# Shaping a minibinder against the toxin RelG

RelG is a bacterial toxin of the RelE family, and here it is the target of a 90-residue helical minibinder. The site spans several RelG strands and the loops and helices beside them, with a mix of charged, polar and hydrophobic side chains.

Target sequence: MAWRAELSPRALKQLSKLDKPTARRIIDYLRETASGEDPRSRGKGLTGNLAGLWRYRVGNYRIIASIEDDELLILAINIDHRSRIYR

Starting binder: MNWDEDIRNLSYKAVRNYAEKNVEEEPYDIISLLKPLLHYGKDAEESIKVAKETLEFIKKNVKIDKDLEDSIKDLEKIIKEKEKEYEASQ

In silico complex, binder last:
Amino acid sequence: MAWRAELSPRALKQLSKLDKPTARRIIDYLRETASGEDPRSRGKGLTGNLAGLWRYRVGNYRIIASIEDDELLILAINIDHRSRIYR
Amino acid sequence: MNWDEDIRNLSYKAVRNYAEKNVEEEPYDIISLLKPLLHYGKDAEESIKVAKETLEFIKKNVKIDKDLEDSIKDLEKIIKEKEKEYEASQ
């Protein structure tokens, strides 16, 4: 059983505004997380352990994802930096 | 996959509960969560209300340094844009 990572239209637009090395690091992180056995082995649950949103960190970027167990899908829905200076 | 049902897990109650438990340790995660709430929330008025209330809760409970101030201002801009969209839709 293999997980896959996808980006919502919003998250894809956010990613497209980042420099290429940063976007690649975020994409690689999501792919690596999906290639593991448990997408919840990294990051932190935001709204509950079994059915909630999940937060991952890549440097100072925070990725909010919806983990969809029935579809084996990690769906990134928001990508943001903690400081506007680095955006 | 049911895209609309997956977004329903982003609930106003869940966001409030997360903020109450994590405000001192993870204010940036809360701010990051409020952005998709404003974007995906099906009730624009409630989404705006929850975002404003949660932001004020952060301001009351967390020491605001430069990075947090920048994040707050970014969220405030998004809230104002959502308010403008909501007002235009009435």
């Amino acid at each position: 059983m293999a997980w896959r990572a996808e980006l919502s239209p919003r998250a894809l637009k956010q990613l497209s505004k980042l420099d290429k090395p940063t976007a690649r690091r975020i994409i690689d992180y999501l792919r690596e997380t999906a290639s593991g056995e448990d997408p919840r082995s990294r990051g932190k649950g935001l709204t509950g352990n079994l059915a909630g949103l999940w937060r991952y960190r890549v440097g100072n970027y925070r990725i909010i994802a919806s983990i969809e167990d029935d579809e084996l899908l990690i769906l990134a829905i928001n990508i943001d930096h903690r400081s506007r200076i680095y955006r | 996959m049911n895209w609309d049902e997956d977004i329903r897990n982003l609930s106003y109650k869940a966001v409030r509960n997360y903020a109450e438990k994590n405000v001192e340790e993870e204010p940036y995660d809360i701010i990051s969560l409020l952005k998709p709430l404003l974007h995906y929330g099906k009730d624009a008025e409630e989404s705006i209300k929850v975002a404003k209330e949660t932001l004020e809760f952060i301001k009351k409970n967390v020491k605001i340094d430069k990075d947090l101030e920048d994040s707050i201002k970014d969220l405030e801009k998004i809230i104002k844009e959502k308010e403008k969209e909501y007002e235009a839709s009435q």

Every structure and outcome described here is a computed prediction rather than a measurement. Each round makes one or more changes to the template, meaning the best design so far, and is judged against it. Residues belong to the binder unless marked as the target's or RelG's.

## Helices 1 and 3

Problem 1: What happens when D6Y swaps an acid in helix 1 for an aromatic ring?

Solution: The design ranks better and becomes the template. The starting binder has no reliable placement on RelG, whereas Tyr6 now hydrogen-bonds to the backbone of target Asn49 and rests against target Leu53. The longer side chain probably reaches partners that aspartate cannot.

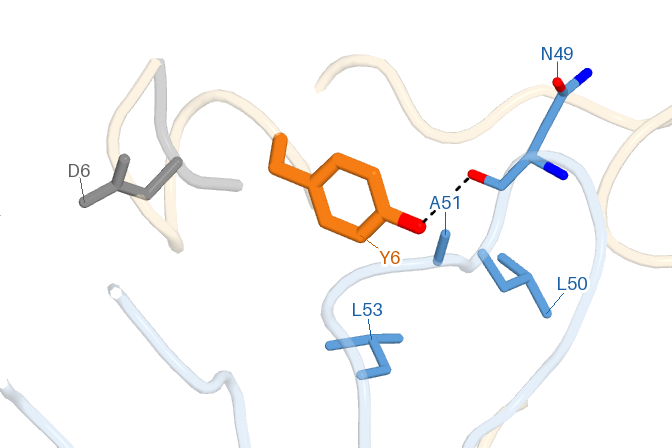
D6Y near target Asn49, Ala51 and Leu53, with the old binder laid onto the new pose, the old side chain gray, the new one orange and target residues blue. Dashes in these pictures mark polar contacts in a single prediction; the discussion ignores those that don't recur across predictions.

Problem 2: How does Y40F, which removes a hydroxyl from helix 3, fare?

Solution: It ranks worse, so Tyr40 stays. The tyrosine lies against target Arg10, but with phenylalanine the model cannot place the binder with confidence. The hydroxyl seems to matter in this polar neighborhood.

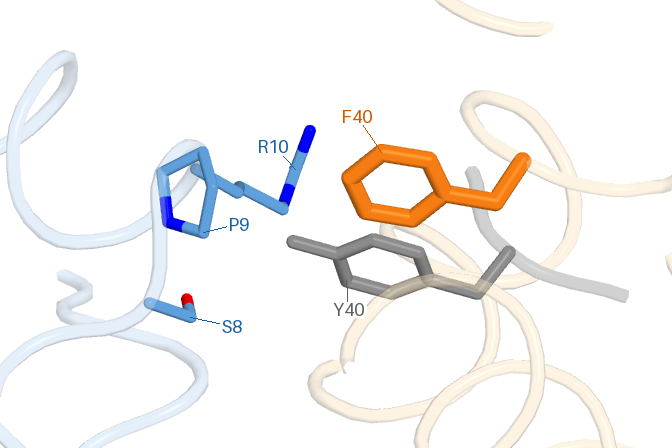
Y40F beside target Ser8, Pro9 and Arg10.

Problem 3: What does P36I do within helix 3?

Solution: The modelled interaction gets stronger, and Ile36 is kept. Proline touches target Ile77 and Asn78; isoleucine also reaches target Ile64, plausibly covering this hydrophobic patch better while suiting a helix. Elsewhere, Glu26 gains a salt bridge to target Lys44 and Asp67 meets target Arg82, though Ser32 loses a backbone hydrogen bond to target Asn78.

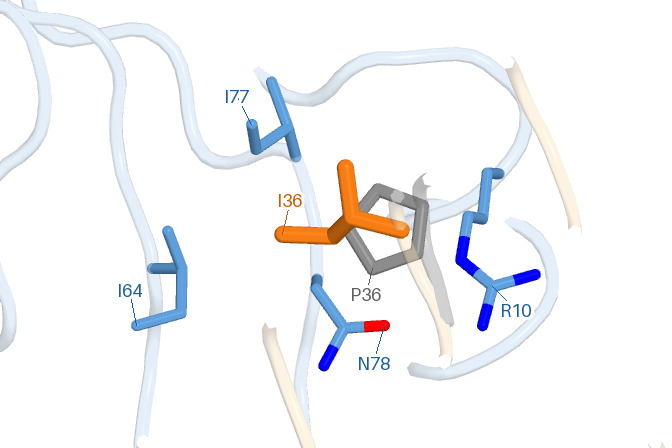
P36I among target Ile64, Ile77 and Asn78.

## Charged side chains around helices 3 and 5

Problem 4: I78E puts an acid on helix 5. How does it compare?

Solution: By the model, this binder is more likely to bind, and it becomes the template. Ile78 has no lasting contact with RelG, while Glu78 forms a salt bridge with target Arg10, the likely source of the gain. Tyr40 adds a hydrogen bond to target Ser8, and Asp67 leaves target Arg82.

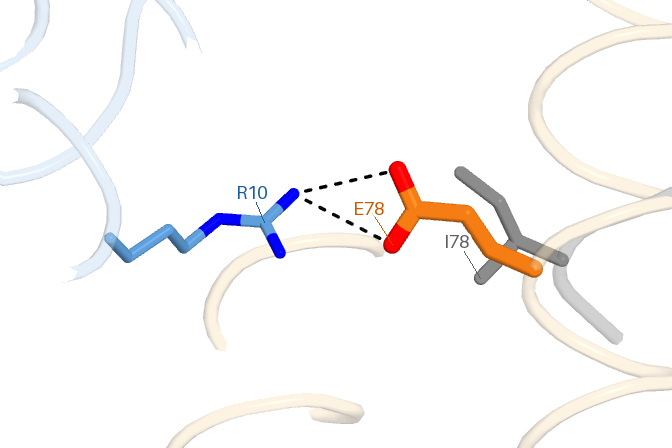
I78E next to target Arg10.

Problem 5: What follows from K35I/D70E, which removes a charge from helix 3 and lengthens an acid on helix 5?

Solution: The pair ranks far worse and is dropped. Lys35 forms a salt bridge with target Asp80, which isoleucine only grazes. Glu70 hydrogen-bonds to target Ser83, which Asp70 hardly reaches, but Asp67 loses that same serine and Ser71 loses its hydrogen bond to the backbone of target Arg82. The missing salt bridge is a reasonable suspect, although neither change is tested alone.

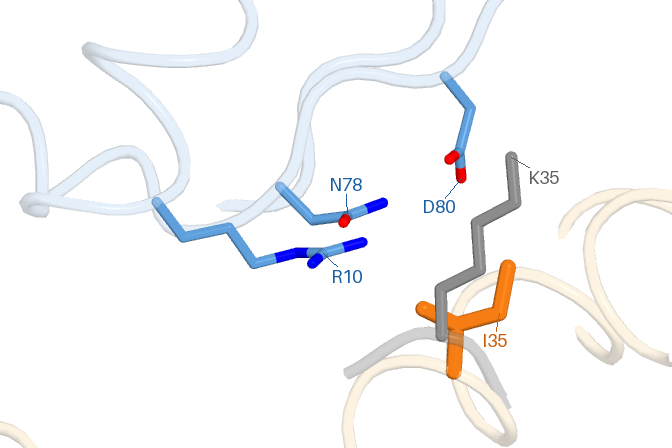
K35I near target Arg10, Asn78 and Asp80.

Problem 6: E26Q/D29W puts an amide in a loop and a large ring on helix 3. What is the effect?

Solution: The modelled interaction gets much weaker, and both acids stay. In the template, Glu26 forms salt bridges with RelG's Lys44, Arg55, Arg57 and Arg62, and Asp29 with its Arg55 and Arg62. The variant has no dependable pose. This basic cluster probably needs negative partners, though tryptophan's bulk could also contribute.

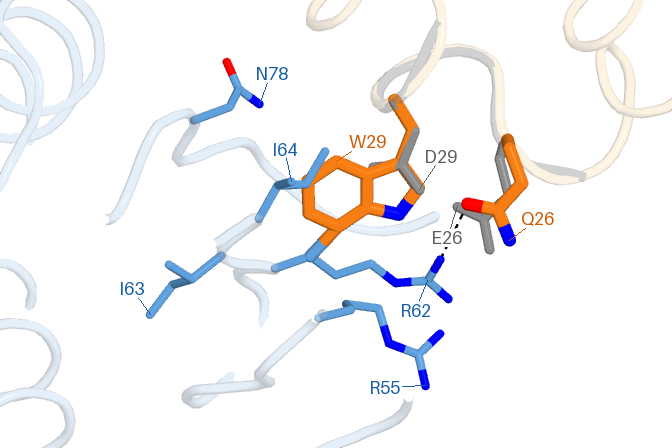
E26Q/D29W near target Arg55, Arg62 and Ile64, with the old binder laid onto the new pose.

## The hydrophobic center and its rim

Problem 7: How does the binder respond to I7L/L33F, two hydrophobic swaps in helices 1 and 3?

Solution: It ranks far worse, leaving the template as it is. Ile7 sits against target Ile77, but Leu7 finds no steady partner here. Residue 33 moves from RelG's Leu46 and Leu50 to its Thr47 and Leu53, and Ser71 loses its hydrogen bond to the backbone of target Arg82. This round cannot divide the blame between the changes.

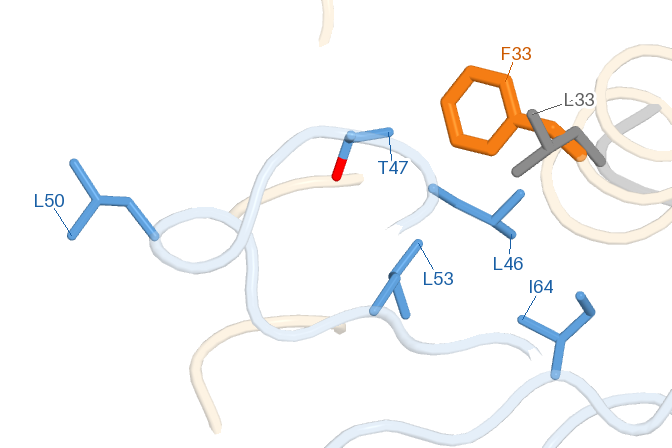
L33F among target Leu46, Thr47, Leu50 and Leu53.

Problem 8: Does shortening an acid on helix 5 with E78D matter?

Solution: Predicted binding weakens, so Glu78 remains. Both acids form a salt bridge with target Arg10, so the contacts do not explain the difference.

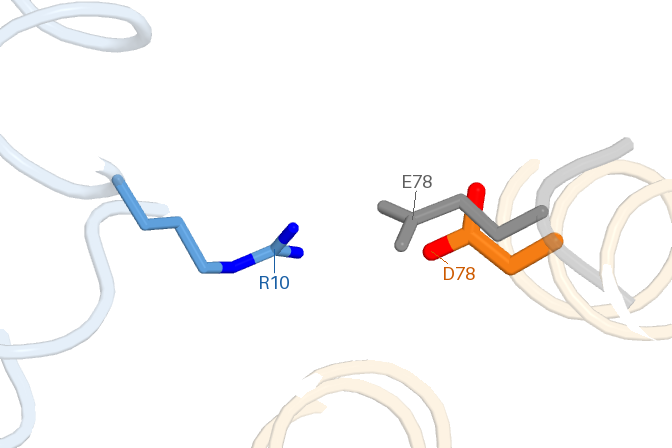
E78D beside target Arg10.

Problem 9: What does M1S do at the binder's N-terminus?

Solution: The ranking is about the same, and the template keeps Met1. Methionine only brushes target Glu68 and serine makes no stable contact, so little seems to be lost or gained.

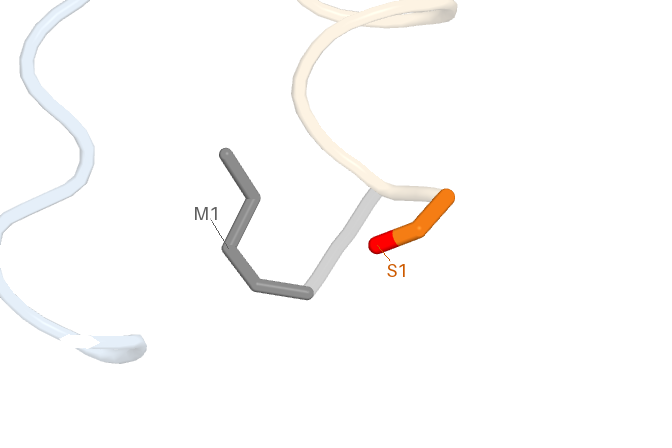
M1S with the old binder laid onto the new pose and no target residue close enough to draw.

Problem 10: Y6K trades the helix 1 tyrosine for a positive charge. How does it rank?

Solution: Far better, and Lys6 joins the template. Tyr6, by now hydrogen-bonded to the backbone of target Ala51, gives way to a salt bridge with target Glu68, while Leu33 loses touch with target Leu46. That nearby acid may explain the whole order at position 6: lysine first, neutral tyrosine next, like-charged aspartate behind.

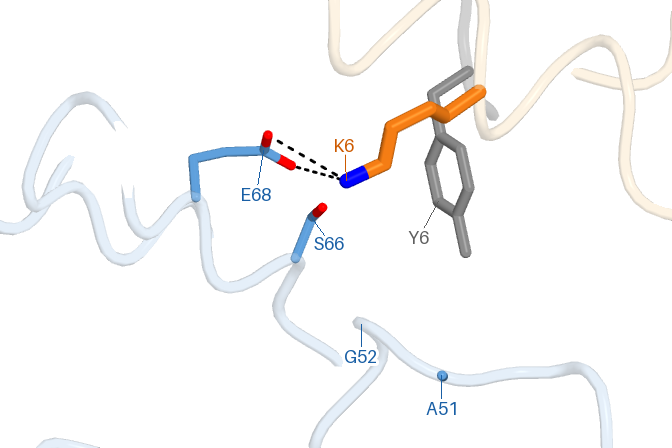
Y6K near target Ala51, Ser66 and Glu68.

## RelG's loops and neighboring strands

Problem 11: What comes of A14T, a larger, branched residue in helix 2?

Solution: The design is less likely to bind, by the model, and Ala14 stays. Alanine nestles against target Asn49, whereas threonine merely skims target Thr47. Tyr18 loses target Leu50, Tyr18 and Leu33 both meet target Thr47, and Asp29 meets target Leu46. The extra bulk may shift how this loop sits.

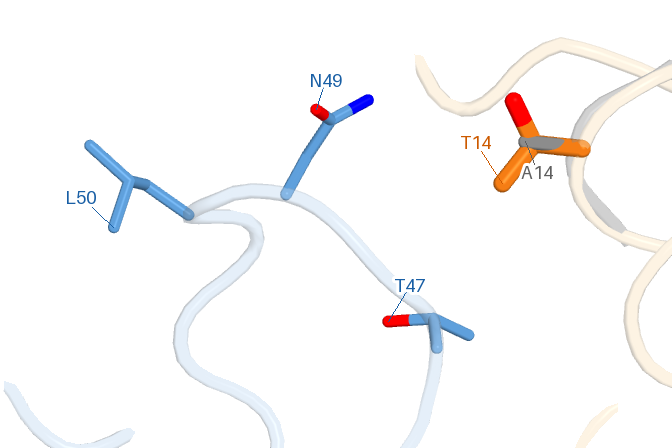
A14T beside target Thr47, Asn49 and Leu50.

Problem 12: K66R exchanges one base for another on helix 5. What happens?

Solution: The modelled interaction is essentially unchanged, and Lys66 is retained. Lysine has no regular partner and arginine scarcely reaches target Ile85, suggesting a peripheral position.

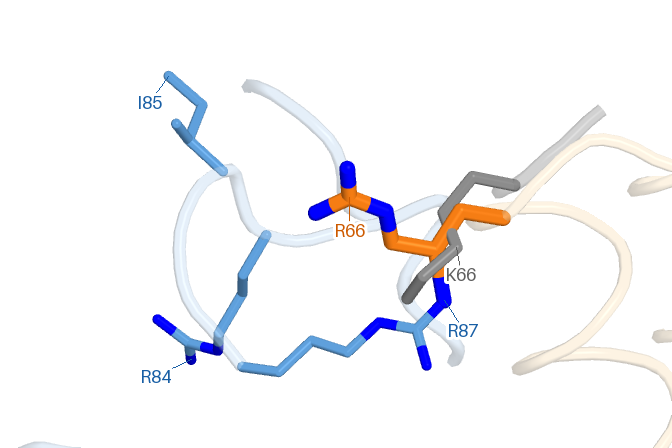
K66R near target Arg84, Ile85 and Arg87.

Problem 13: How does I7Y, an aromatic ring on helix 1, compare?

Solution: It ranks worse and is set aside. Tyr7 keeps isoleucine's contact with target Ile77 and adds a hydrogen bond to target Ser66. Lys6, Ala14 and Leu33 gain packing too, but Trp3 comes off target Glu68 and Tyr40 stops packing against target Ile77. The ring may be displacing useful neighbors.

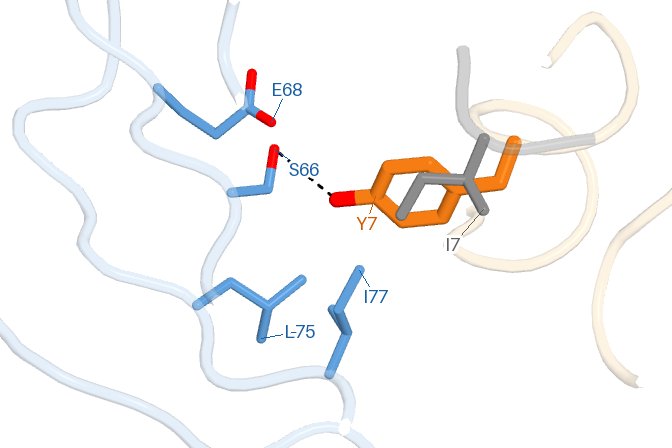
I7Y among target Ser66, Glu68, Leu75 and Ile77.

Problem 14: What does lengthening an acid on helix 5 with D67E do?

Solution: The ranking holds about level, so Asp67 stays. Contact with target Ser83 is exchanged for a salt bridge with target Arg82. A charge pair on a loop may gain little over contact with water.

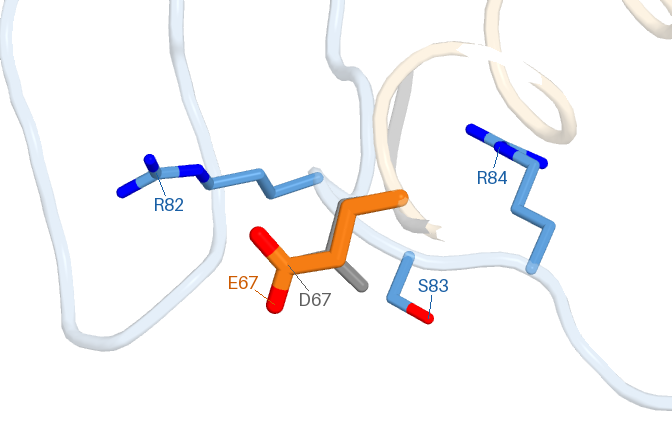
D67E alongside target Arg82, Ser83 and Arg84.

Problem 15: How does L33F in helix 3 behave on its own?

Solution: The modelled interaction gets weaker, and Leu33 is kept. Phenylalanine retains target Leu50 and adds target Leu53. Despite some new packing elsewhere, Lys6 loses its salt bridge to target Glu68, Ile7 leaves target Ile77, and Tyr40 loses its hydrogen bond to that residue's backbone. The ring seems too bulky, which may account for part of round 7.

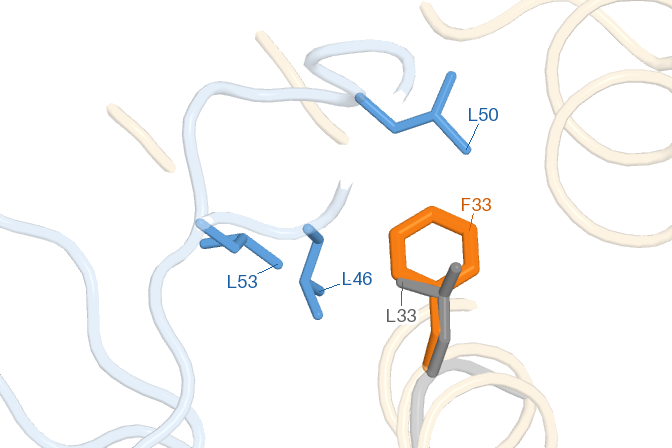
L33F with target Leu46, Leu50 and Leu53.

Problem 16: Y18L replaces a ring on helix 2 with a smaller hydrophobe. What is the result?

Solution: The variant ranks worse, so Tyr18 remains. Tyrosine covers RelG's Leu46 and Leu50, while leucine meets its Thr47 and Leu50. Asp29 picks up target Leu46, and Ile7 loses target Ile77. The broad ring probably spans the two leucines better.

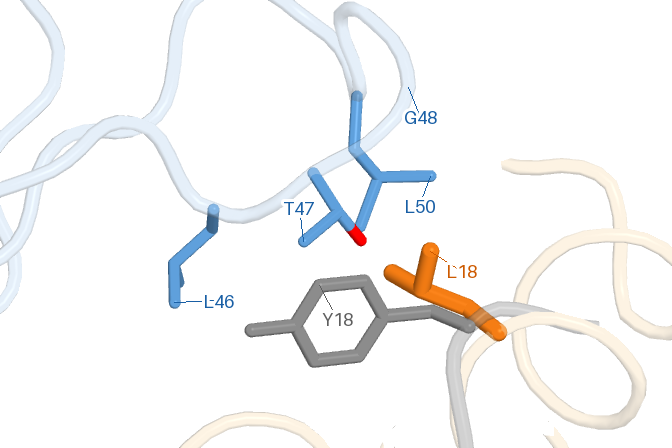
Y18L beside target Leu46, Thr47 and Leu50.

## The binder's N-terminus

Problem 17: What happens when M1S/I7L changes the terminus and helix 1 together?

Solution: The pair ranks better and is adopted. Where Met1 has no steady contact, Ser1 hydrogen-bonds to target Glu68 and, through its backbone, to target Glu71. Leu7 keeps isoleucine's contact with target Ile77 and adds target Leu53, while Trp3 loses target Ile77. M1S alone is neutral on an earlier template and I7L is never tried alone, so neither can claim the credit.

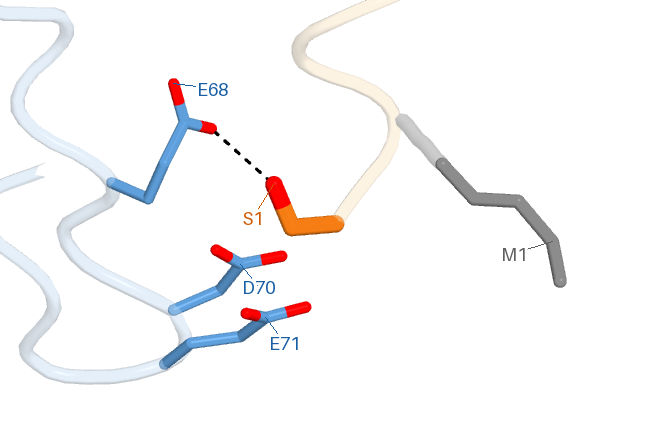
M1S near target Glu68, Asp70 and Glu71, with the old binder laid onto the new pose.

## What RelG wants from a binder

The best design comes from round 17 and carries M1S/D6K/I7L/P36I/I78E. It ranks far better than the start, and its interface is predicted with confidence.

Final binder: SNWDEKLRNLSYKAVRNYAEKNVEEEPYDIISLLKILLHYGKDAEESIKVAKETLEFIKKNVKIDKDLEDSIKDLEKEIKEKEKEYEASQ

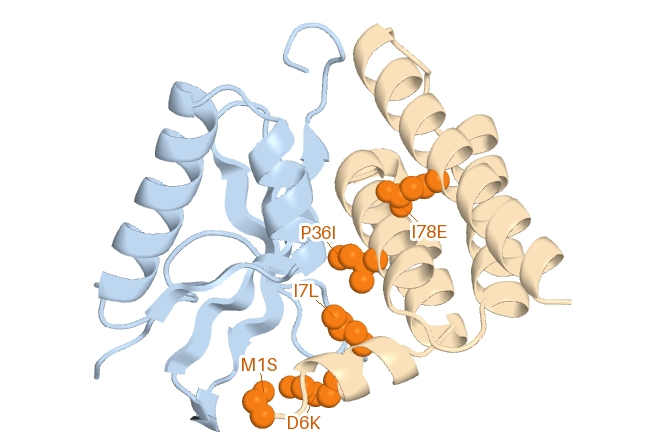
The whole final complex, with RelG pale blue, the binder pale orange and side chains that differ from the start as orange spheres.

The predictions favor a closely fitted hydrophobic center. Aliphatic Leu7 and Ile36 share target Ile77, while aromatic Tyr18 and aliphatic Leu33 cover target Leu46 and Leu50. Position 14 does better small, and position 40 as tyrosine, which hydrogen-bonds to target Ser8 and the backbone of target Ile77.

Around that center, they favor complementary charges. Lys6 pairs with target Glu68, with polar Ser1 alongside, and Lys35 pairs with target Asp80. Glu26 and Asp29 face the basic cluster around target Arg55, and position 78 meets target Arg10 better as glutamate than as aspartate.

The model disfavors aromatic rings at 7 and 33, threonine at 14, leucine at 18, loss of the hydroxyl at 40, and the paired changes that strip charge from 26 and 29 or from 35. Conservative swaps at 66 and 67 make little difference. A new contact is best judged together with whatever it displaces elsewhere.